# Nanobody design against acylphosphatase

Target, acylphosphatase: MEKAWAHLFIKGRVQGVFFRAFTRNVAVKLGLNGWVKNLYDGSVEAVFEGDKELIGQAIEHCRMGPPGAYVDDIEVTWEGYSGRERGFEVRY

Starting nanobody (both chains numbered sequentially): QVQLQESGGGSVQAGGSLKLSCAASGRTFRIYSFGWFRQAPGQDREFVATIPSEDYINYADSVKGRFTISRDNAKNTGYLQMNSLKPEDTAVYYCAADVKREGGPYDDTDYWGQGTQVTVSS

Backbone model:
Amino acid sequence: MEKAWAHLFIKGRVQGVFFRAFTRNVAVKLGLNGWVKNLYDGSVEAVFEGDKELIGQAIEHCRMGPPGAYVDDIEVTWEGYSGRERGFEVRY
Amino acid sequence: QVQLQESGGGSVQAGGSLKLSCAASGRTFRIYSFGWFRQAPGQDREFVATIPSEDYINYADSVKGRFTISRDNAKNTGYLQMNSLKPEDTAVYYCAADVKREGGPYDDTDYWGQGTQVTVSS
Repeated sequence: MEKAWAHLFIKGRVQGVFFRAFTRNVAVKLGLNGWVKNLYDGSVEAVFEGDKELIGQAIEHCRMGPPGAYVDDIEVTWEGYSGRERGFEVRY
Repeated sequence: QVQLQESGGGSVQAGGSLKLSCAASGRTFRIYSFGWFRQAPGQDREFVATIPSEDYINYADSVKGRFTISRDNAKNTGYLQMNSLKPEDTAVYYCAADVKREGGPYDDTDYWGQGTQVTVSS
């Protein structure tokens, strides 16, 4: 079982569609730690930490997005697991 | 802090109509987006509609053509006009708002109301 930490920048029509609430729900259902927040440039930033395969599933859910979202691109940076994330939170 | 208060729920016969309101109040703020969600007993909360500040309105497939989301920016109020109601529309309806505060650092926060019951009888 391989654990990882992933840092995402989600671009597109992703604010004003409750993307952060969607992302938290995905992470909680998959047992992932991390956080999600809106950025001033209109994108969504997220971190997932946990099982690498489950992080991959979370990223694919984010590509689909909640109803009303239109995801143009997701930039993903992978790093090793450090256990730095506790639970999953929406940041502001 | 921003507070959201839903109103307009109630009981109606199938085929009837209701209009929900969501009034936002609090310190100086701007509503970026209003959203409506619903939760029937024993089910997860589901998306119904969103209306951002731009011309970009979204509906769940199950309500398209029957529900209309709108907003009045002068009153900081969102609305959901529900027509041709069906028993499967029975749920607690929640208003949500994505809010940006004025005069300080950007504080882009989601707020949720306490919900209003809609009951549609056959």

All structures and outcomes here come from a prediction model, with nothing measured in an assay.

## The binder's loops around target F18 and R20

The first candidate combines G35→W and D110→F, and predicted affinity falls sharply. Binder G35 only grazes target F18, while D110 rests against that ring and forms a salt bridge with target R20. The model cannot settle on a placement for the variant. Crowding and the lost charge pair are both plausible causes.

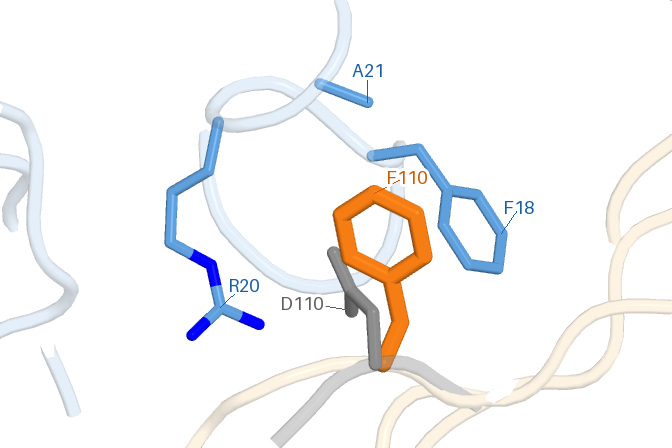
D110→F overlaid on the earlier pose, with the old side chain gray, the new one orange, and target F18, R20 and A21 blue. In every panel, a dashed line is a polar contact in that particular model; the description keeps to bonds found in a majority of the models.

D110→E alone leaves predicted affinity about level. The longer acid keeps both the F18 contact and the R20 salt bridge, so side-chain length seems to matter little here. The starting design remains the incumbent, the best so far.

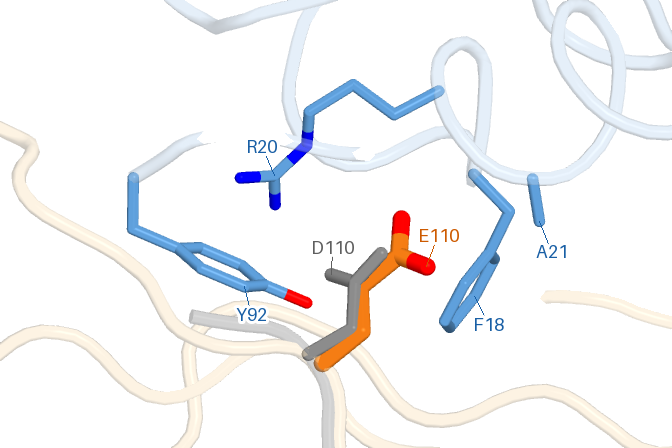
D110→E beside target F18, R20 and Y92.

With D98→W, the binder is about as likely to bind, by the model. Position 98 in CDR3 gives up a salt bridge with target R20 and instead lies against target Q15, G16 and F18, while binder Y32 loses touch with G16. The new surface contact may offset those losses, but the change is not kept.

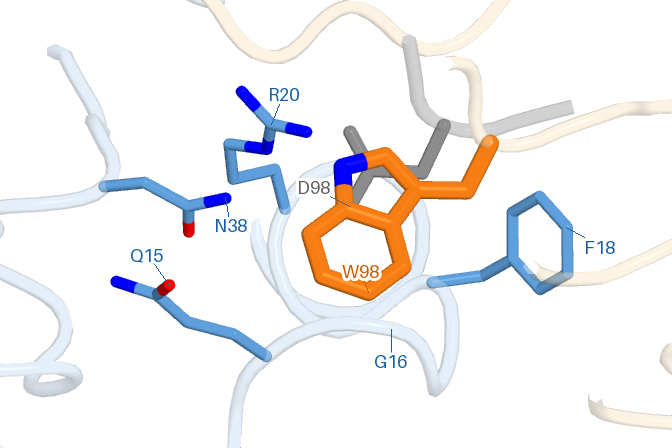
D98→W with target Q15, G16, F18 and R20.

S33→A lowers predicted affinity. In CDR1, S33 touches target G16 and hydrogen-bonds to its backbone. Alanine lacks the hydroxyl and yields no reliable pose, which suggests that this small polar contact helps position the binder.

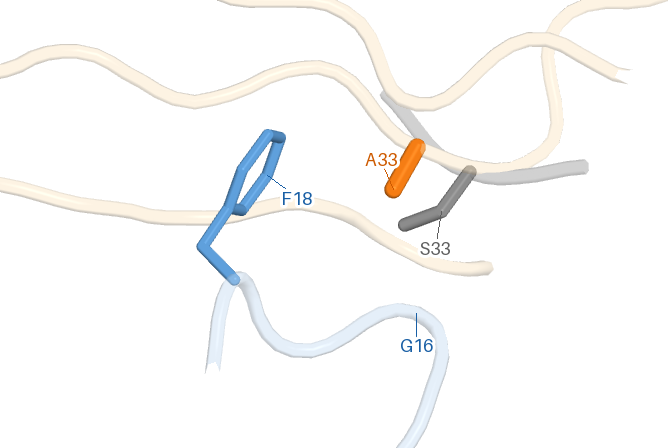
S33→A near target G16 and F18.

## CDR2 near target G68, CDR3 near target N38 and Y40

The candidate with N58→R is less likely to bind, by the model. Binder N58 in CDR2 sits against target G68, and with arginine the docking becomes uncertain. A long cation may be unwelcome this near target R13.

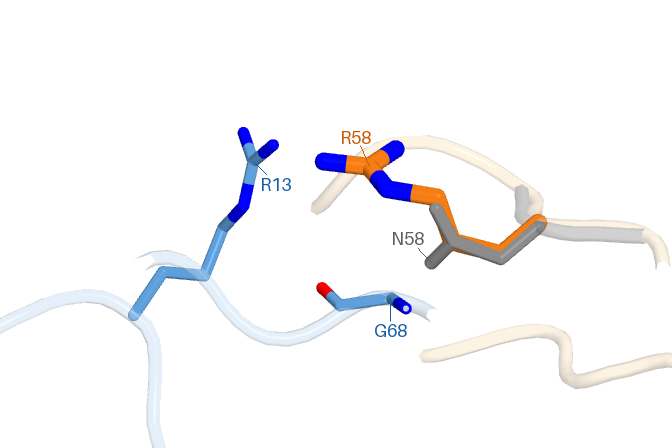
N58→R overlaid on the earlier pose, with target R13 and G68.

D108→F makes no real difference to predicted affinity and is not adopted. The aspartate forms a salt bridge with target R20 and a hydrogen bond with target N38. Phenylalanine trades these for contact with target Q15 and G16, but keeps the hydrogen bond from its own backbone to R20. That bond, available to either residue, may help explain the tolerance.

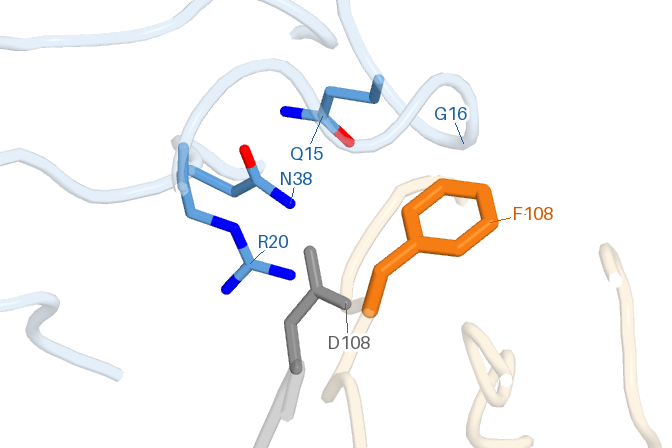
D108→F among target Q15, G16, R20 and N38.

Predicted affinity drops when P52→E, D108→S and D110→N are made together. Binder P52 makes only slight contact with target G16, whereas both aspartates pair with target R20. Removing both charges could undermine the hold on R20, though the variant has no dependable pose and the new glutamate could also be responsible.

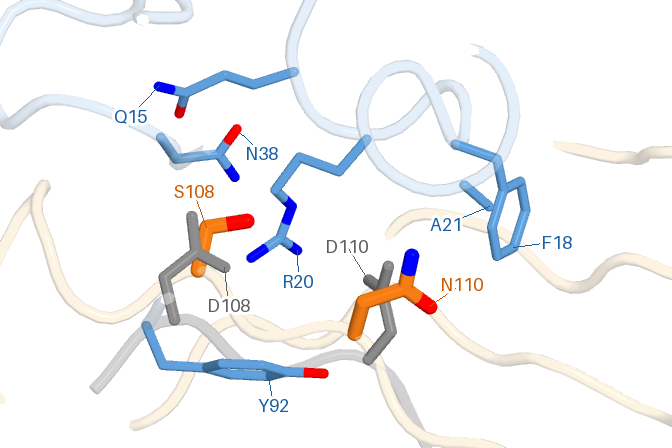
D108→S and D110→N with target F18, R20, N38 and Y92.

For N58→D, predicted affinity falls. Aspartate has nearly the shape of the asparagine that touches target G68, yet the model no longer places the binder reliably. Since both charge signs fare poorly, the likelier lesson is that this patch disfavors charge at 58, perhaps because of the cost of shedding water.

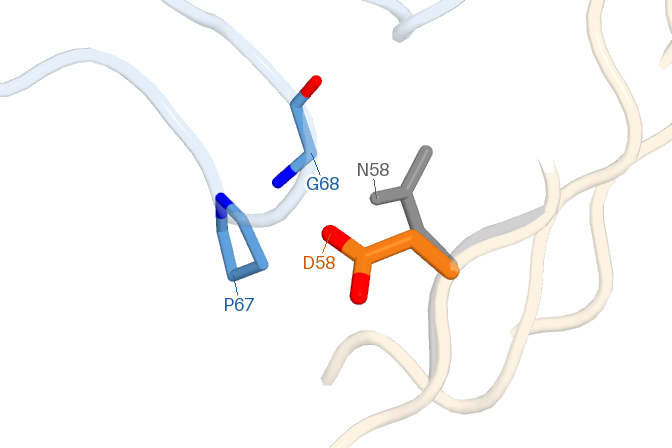
N58→D overlaid on the earlier pose, with target P67 and G68.

Y106→N with D110→G makes binding less likely, by the model. The pair removes the ring that meets target Y40 and the acid that meets target F18 and R20. No clear binding arrangement emerges, and the two effects cannot be separated.

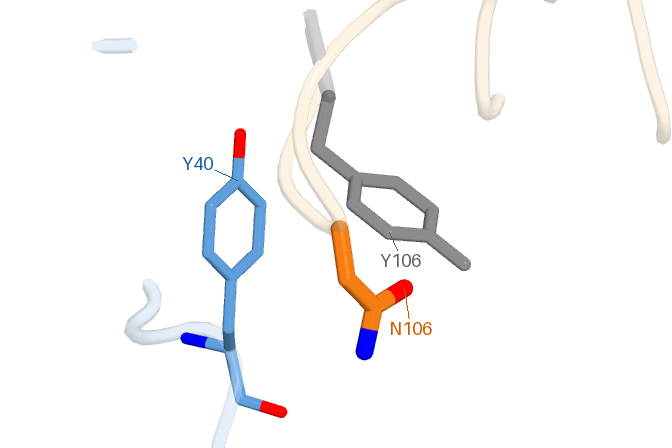
Y106→N overlaid on the earlier pose, with target Y40.

Pairing Y56→E with D110→N also reduces predicted affinity. Binder Y56 lies against target R13 and G68 and hydrogen-bonds to the G68 backbone. Glutamate could in principle pair with R13, but the model finds no convincing complex. Every candidate so far that removes the charge at 110 fares worse, although each carries other changes too.

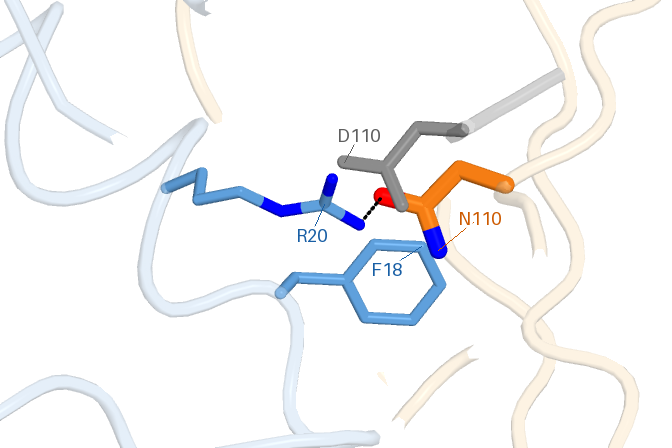
D110→N beside target F18 and R20.

## CDR3 along the target's Q15–R20 stretch

D98→E raises predicted affinity. In place of the aspartate's salt bridge with target R20, glutamate touches target G16 and F18 and hydrogen-bonds to both backbones. Binder Y106 loses contact with target Y40, and D110 with F18. The extra methylene apparently brings the carboxylate within reach of the loop's backbone. Tryptophan touches the same loop without such bonds or any gain, so the bonds probably matter. E98 is carried forward in the new incumbent.

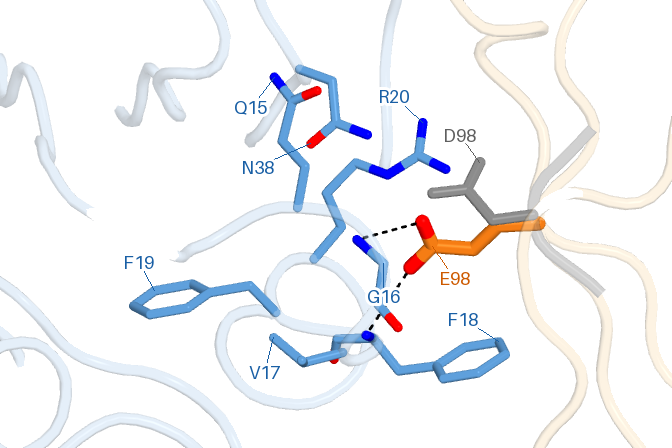
D98→E with target G16, V17, F18 and R20.

The next candidate carries Y106→E, T109→E and D110→Y, and is far less likely to bind, by the model. In the incumbent, Y106 has no stable partner, T109 just brushes target R20 and Y92, and D110 still pairs with R20. The variant's placement is unresolved. Losing that salt bridge may contribute, as may putting a charge beside the Y92 ring.

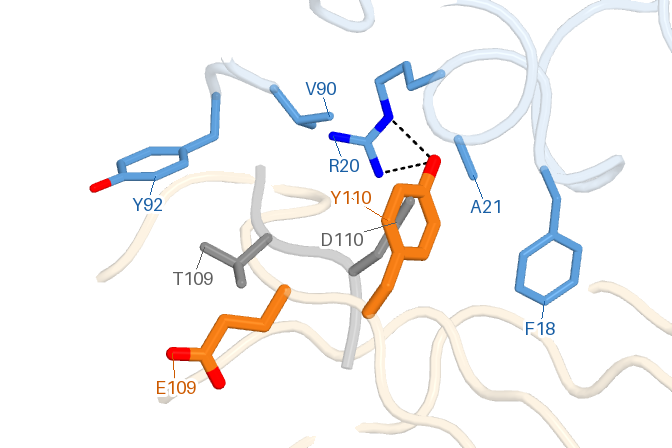
D110→Y and T109→E with target F18, R20 and Y92.

## CDR2 and CDR3 on either side of target F18

With P52→L, Y56→R and N58→Y together, predicted affinity rises. Binder position 52 shifts from target G16 to the hydrophobic V17 and F18. Tyrosine at 58 touches target P67 and G68, as asparagine does in the incumbent, but offers a broad, uncharged ring. R56 keeps contact with target R13 despite their like charges, and hydrogen-bonds to the G68 backbone.

Elsewhere, binder E98 adds a hydrogen bond to the target V17 backbone and a salt bridge with R20. Binder S33 no longer rests against G16, and framework D44 loses its salt bridge with target K29. Better nonpolar contact is a reasonable explanation for the gain, but no single change can be credited. All three enter the incumbent.

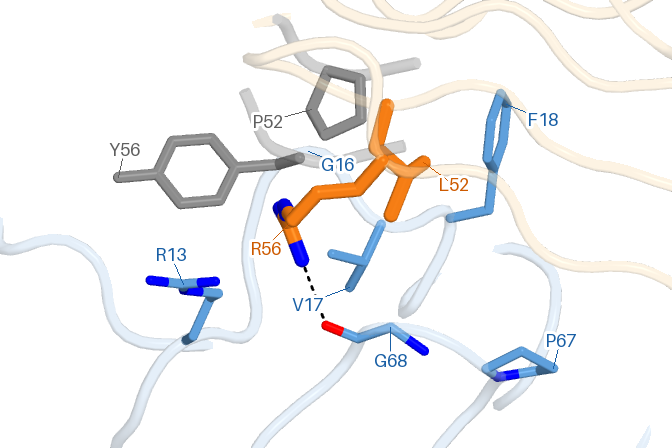
Y56→R and P52→L with target R13, V17, F18 and G68.

Y106→G plus T109→I makes the binder more likely to bind, by the model. Tyrosine at 106 has no lasting contact, whereas glycine hydrogen-bonds through its backbone to target Q15. Isoleucine keeps the contact with target Y92 using a more hydrophobic side chain. Binder D108 regains its bonds to target R20 and N38, and the D110 backbone bonds to Y92, although E98 loses its bond to G16. CDR3 seems to seat itself better as a whole, and both changes are kept.

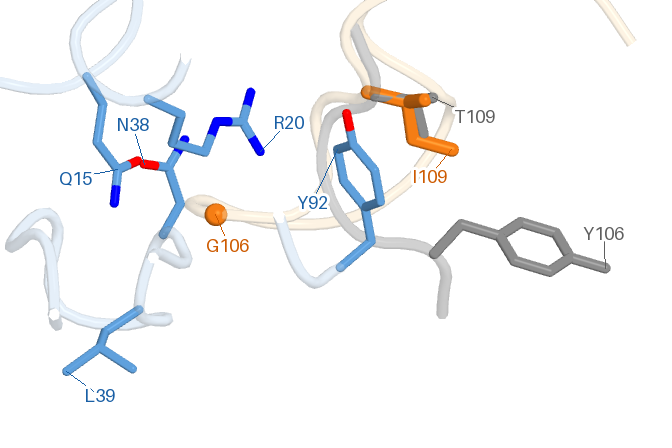
Y106→G and T109→I with target Q15, R20, N38 and Y92, the old binder overlaid on the new pose.

Predicted affinity falls steeply with L52→R and I109→L. Arginine gives up leucine's contacts with target V17 and F18 and only skims target Q15, while L109 still meets target Y92. The return of the binder's D44 salt bridge to K29 and its E98 bond to G16 does not compensate. The lost hydrophobic contact at 52 is the likelier cause, though neither change is tested alone.

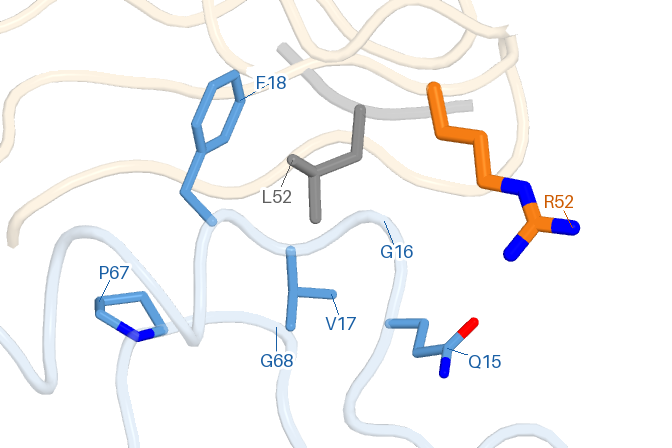
L52→R near target Q15, V17 and F18.

A candidate with E98→H, P105→I and G106→N is less likely to bind, by the model. Histidine retains only the contact with target G16, losing glutamate's bonds to V17, F18 and R20. Binder position 105 leaves target Y40, and 106 no longer bonds to target Q15. L52 also slips off F18 and the D110 backbone releases Y92. A few new contacts elsewhere apparently cannot replace this network.

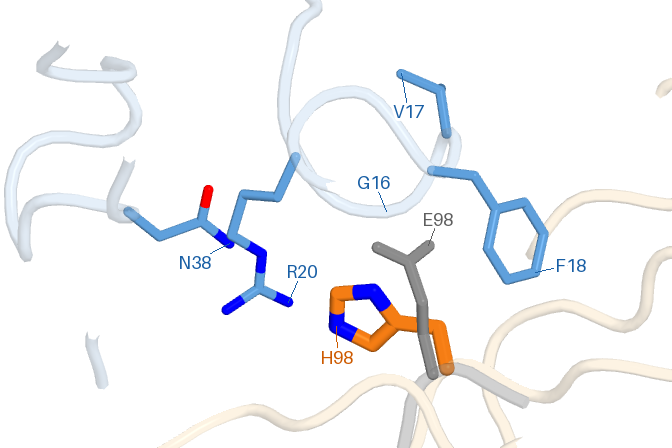
E98→H with target G16, V17, F18 and R20.

Y32→K, E98→S and P105→T together bring a large fall in predicted affinity. K32 still touches target G16, but T105 scarcely reaches target Y40. S98 stays against G16 and F18 without glutamate's hydrogen bonds or salt bridge. Binder S33 and T50 lose F18 and L52 loses V17, while D110 regains F18. This suggests a general loosening around the loop, which cannot be assigned to one change.

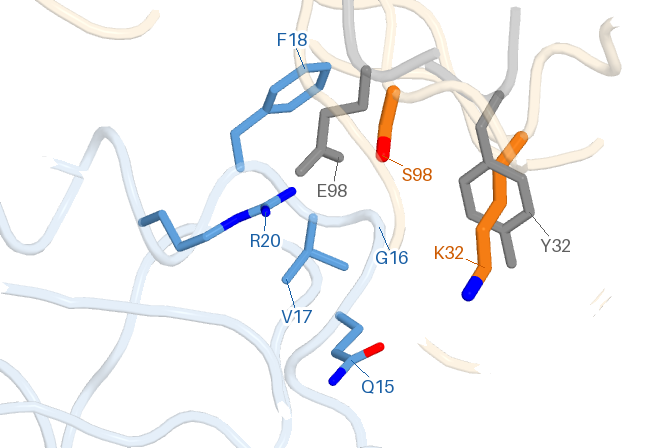
E98→S and Y32→K with target G16, V17, F18 and R20.

## The whole interface

The best design carries P52→L, Y56→R, N58→Y, D98→E, Y106→G and T109→I. Its predicted affinity is far above that of the starting nanobody, and the model is confident in its interface.

Final sequence: QVQLQESGGGSVQAGGSLKLSCAASGRTFRIYSFGWFRQAPGQDREFVATILSEDRIYYADSVKGRFTISRDNAKNTGYLQMNSLKPEDTAVYYCAAEVKREGGPGDDIDYWGQGTQVTVSS

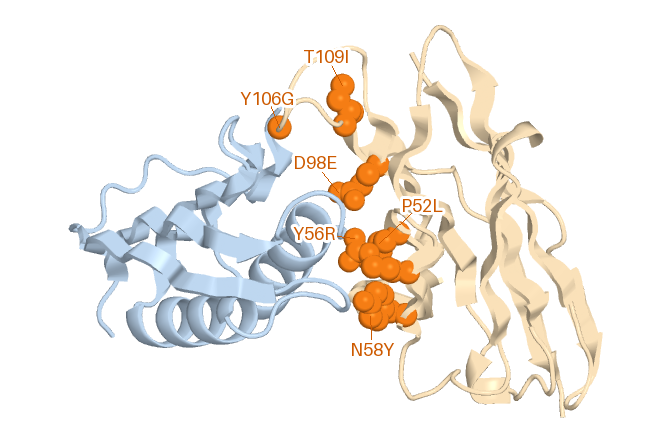
The final complex, with the target pale blue, the binder pale orange and the side chains that differ from the start as orange spheres.

The predictions favor a binder that encloses target F18 and bonds to the backbone around it. Binder S33, F37, T50, L52 and A96 surround the ring, and the S33 hydroxyl bonds to target G16. Glutamate at 98 reaches both the loop backbone and target R20, and has the clearest support of any single change. R20 also pairs with binder D108 and D110. Either acid serves at 110, while 108 tolerates phenylalanine.

At the edges, the favored combination has uncharged side chains against the target's rings: Y58 on P67, P105 on Y40 and I109 on Y92. Glycine at 106 offers its backbone to target Q15. These preferences rest on grouped changes, and R56, which arrives in one such group, is not among the final contacts.

The predictions argue against a charge at 58 or alanine at 33. Less directly, they also disfavor a charge at 52, removing the acid at 110, and replacing E98 with a residue that cannot make its hydrogen bonds.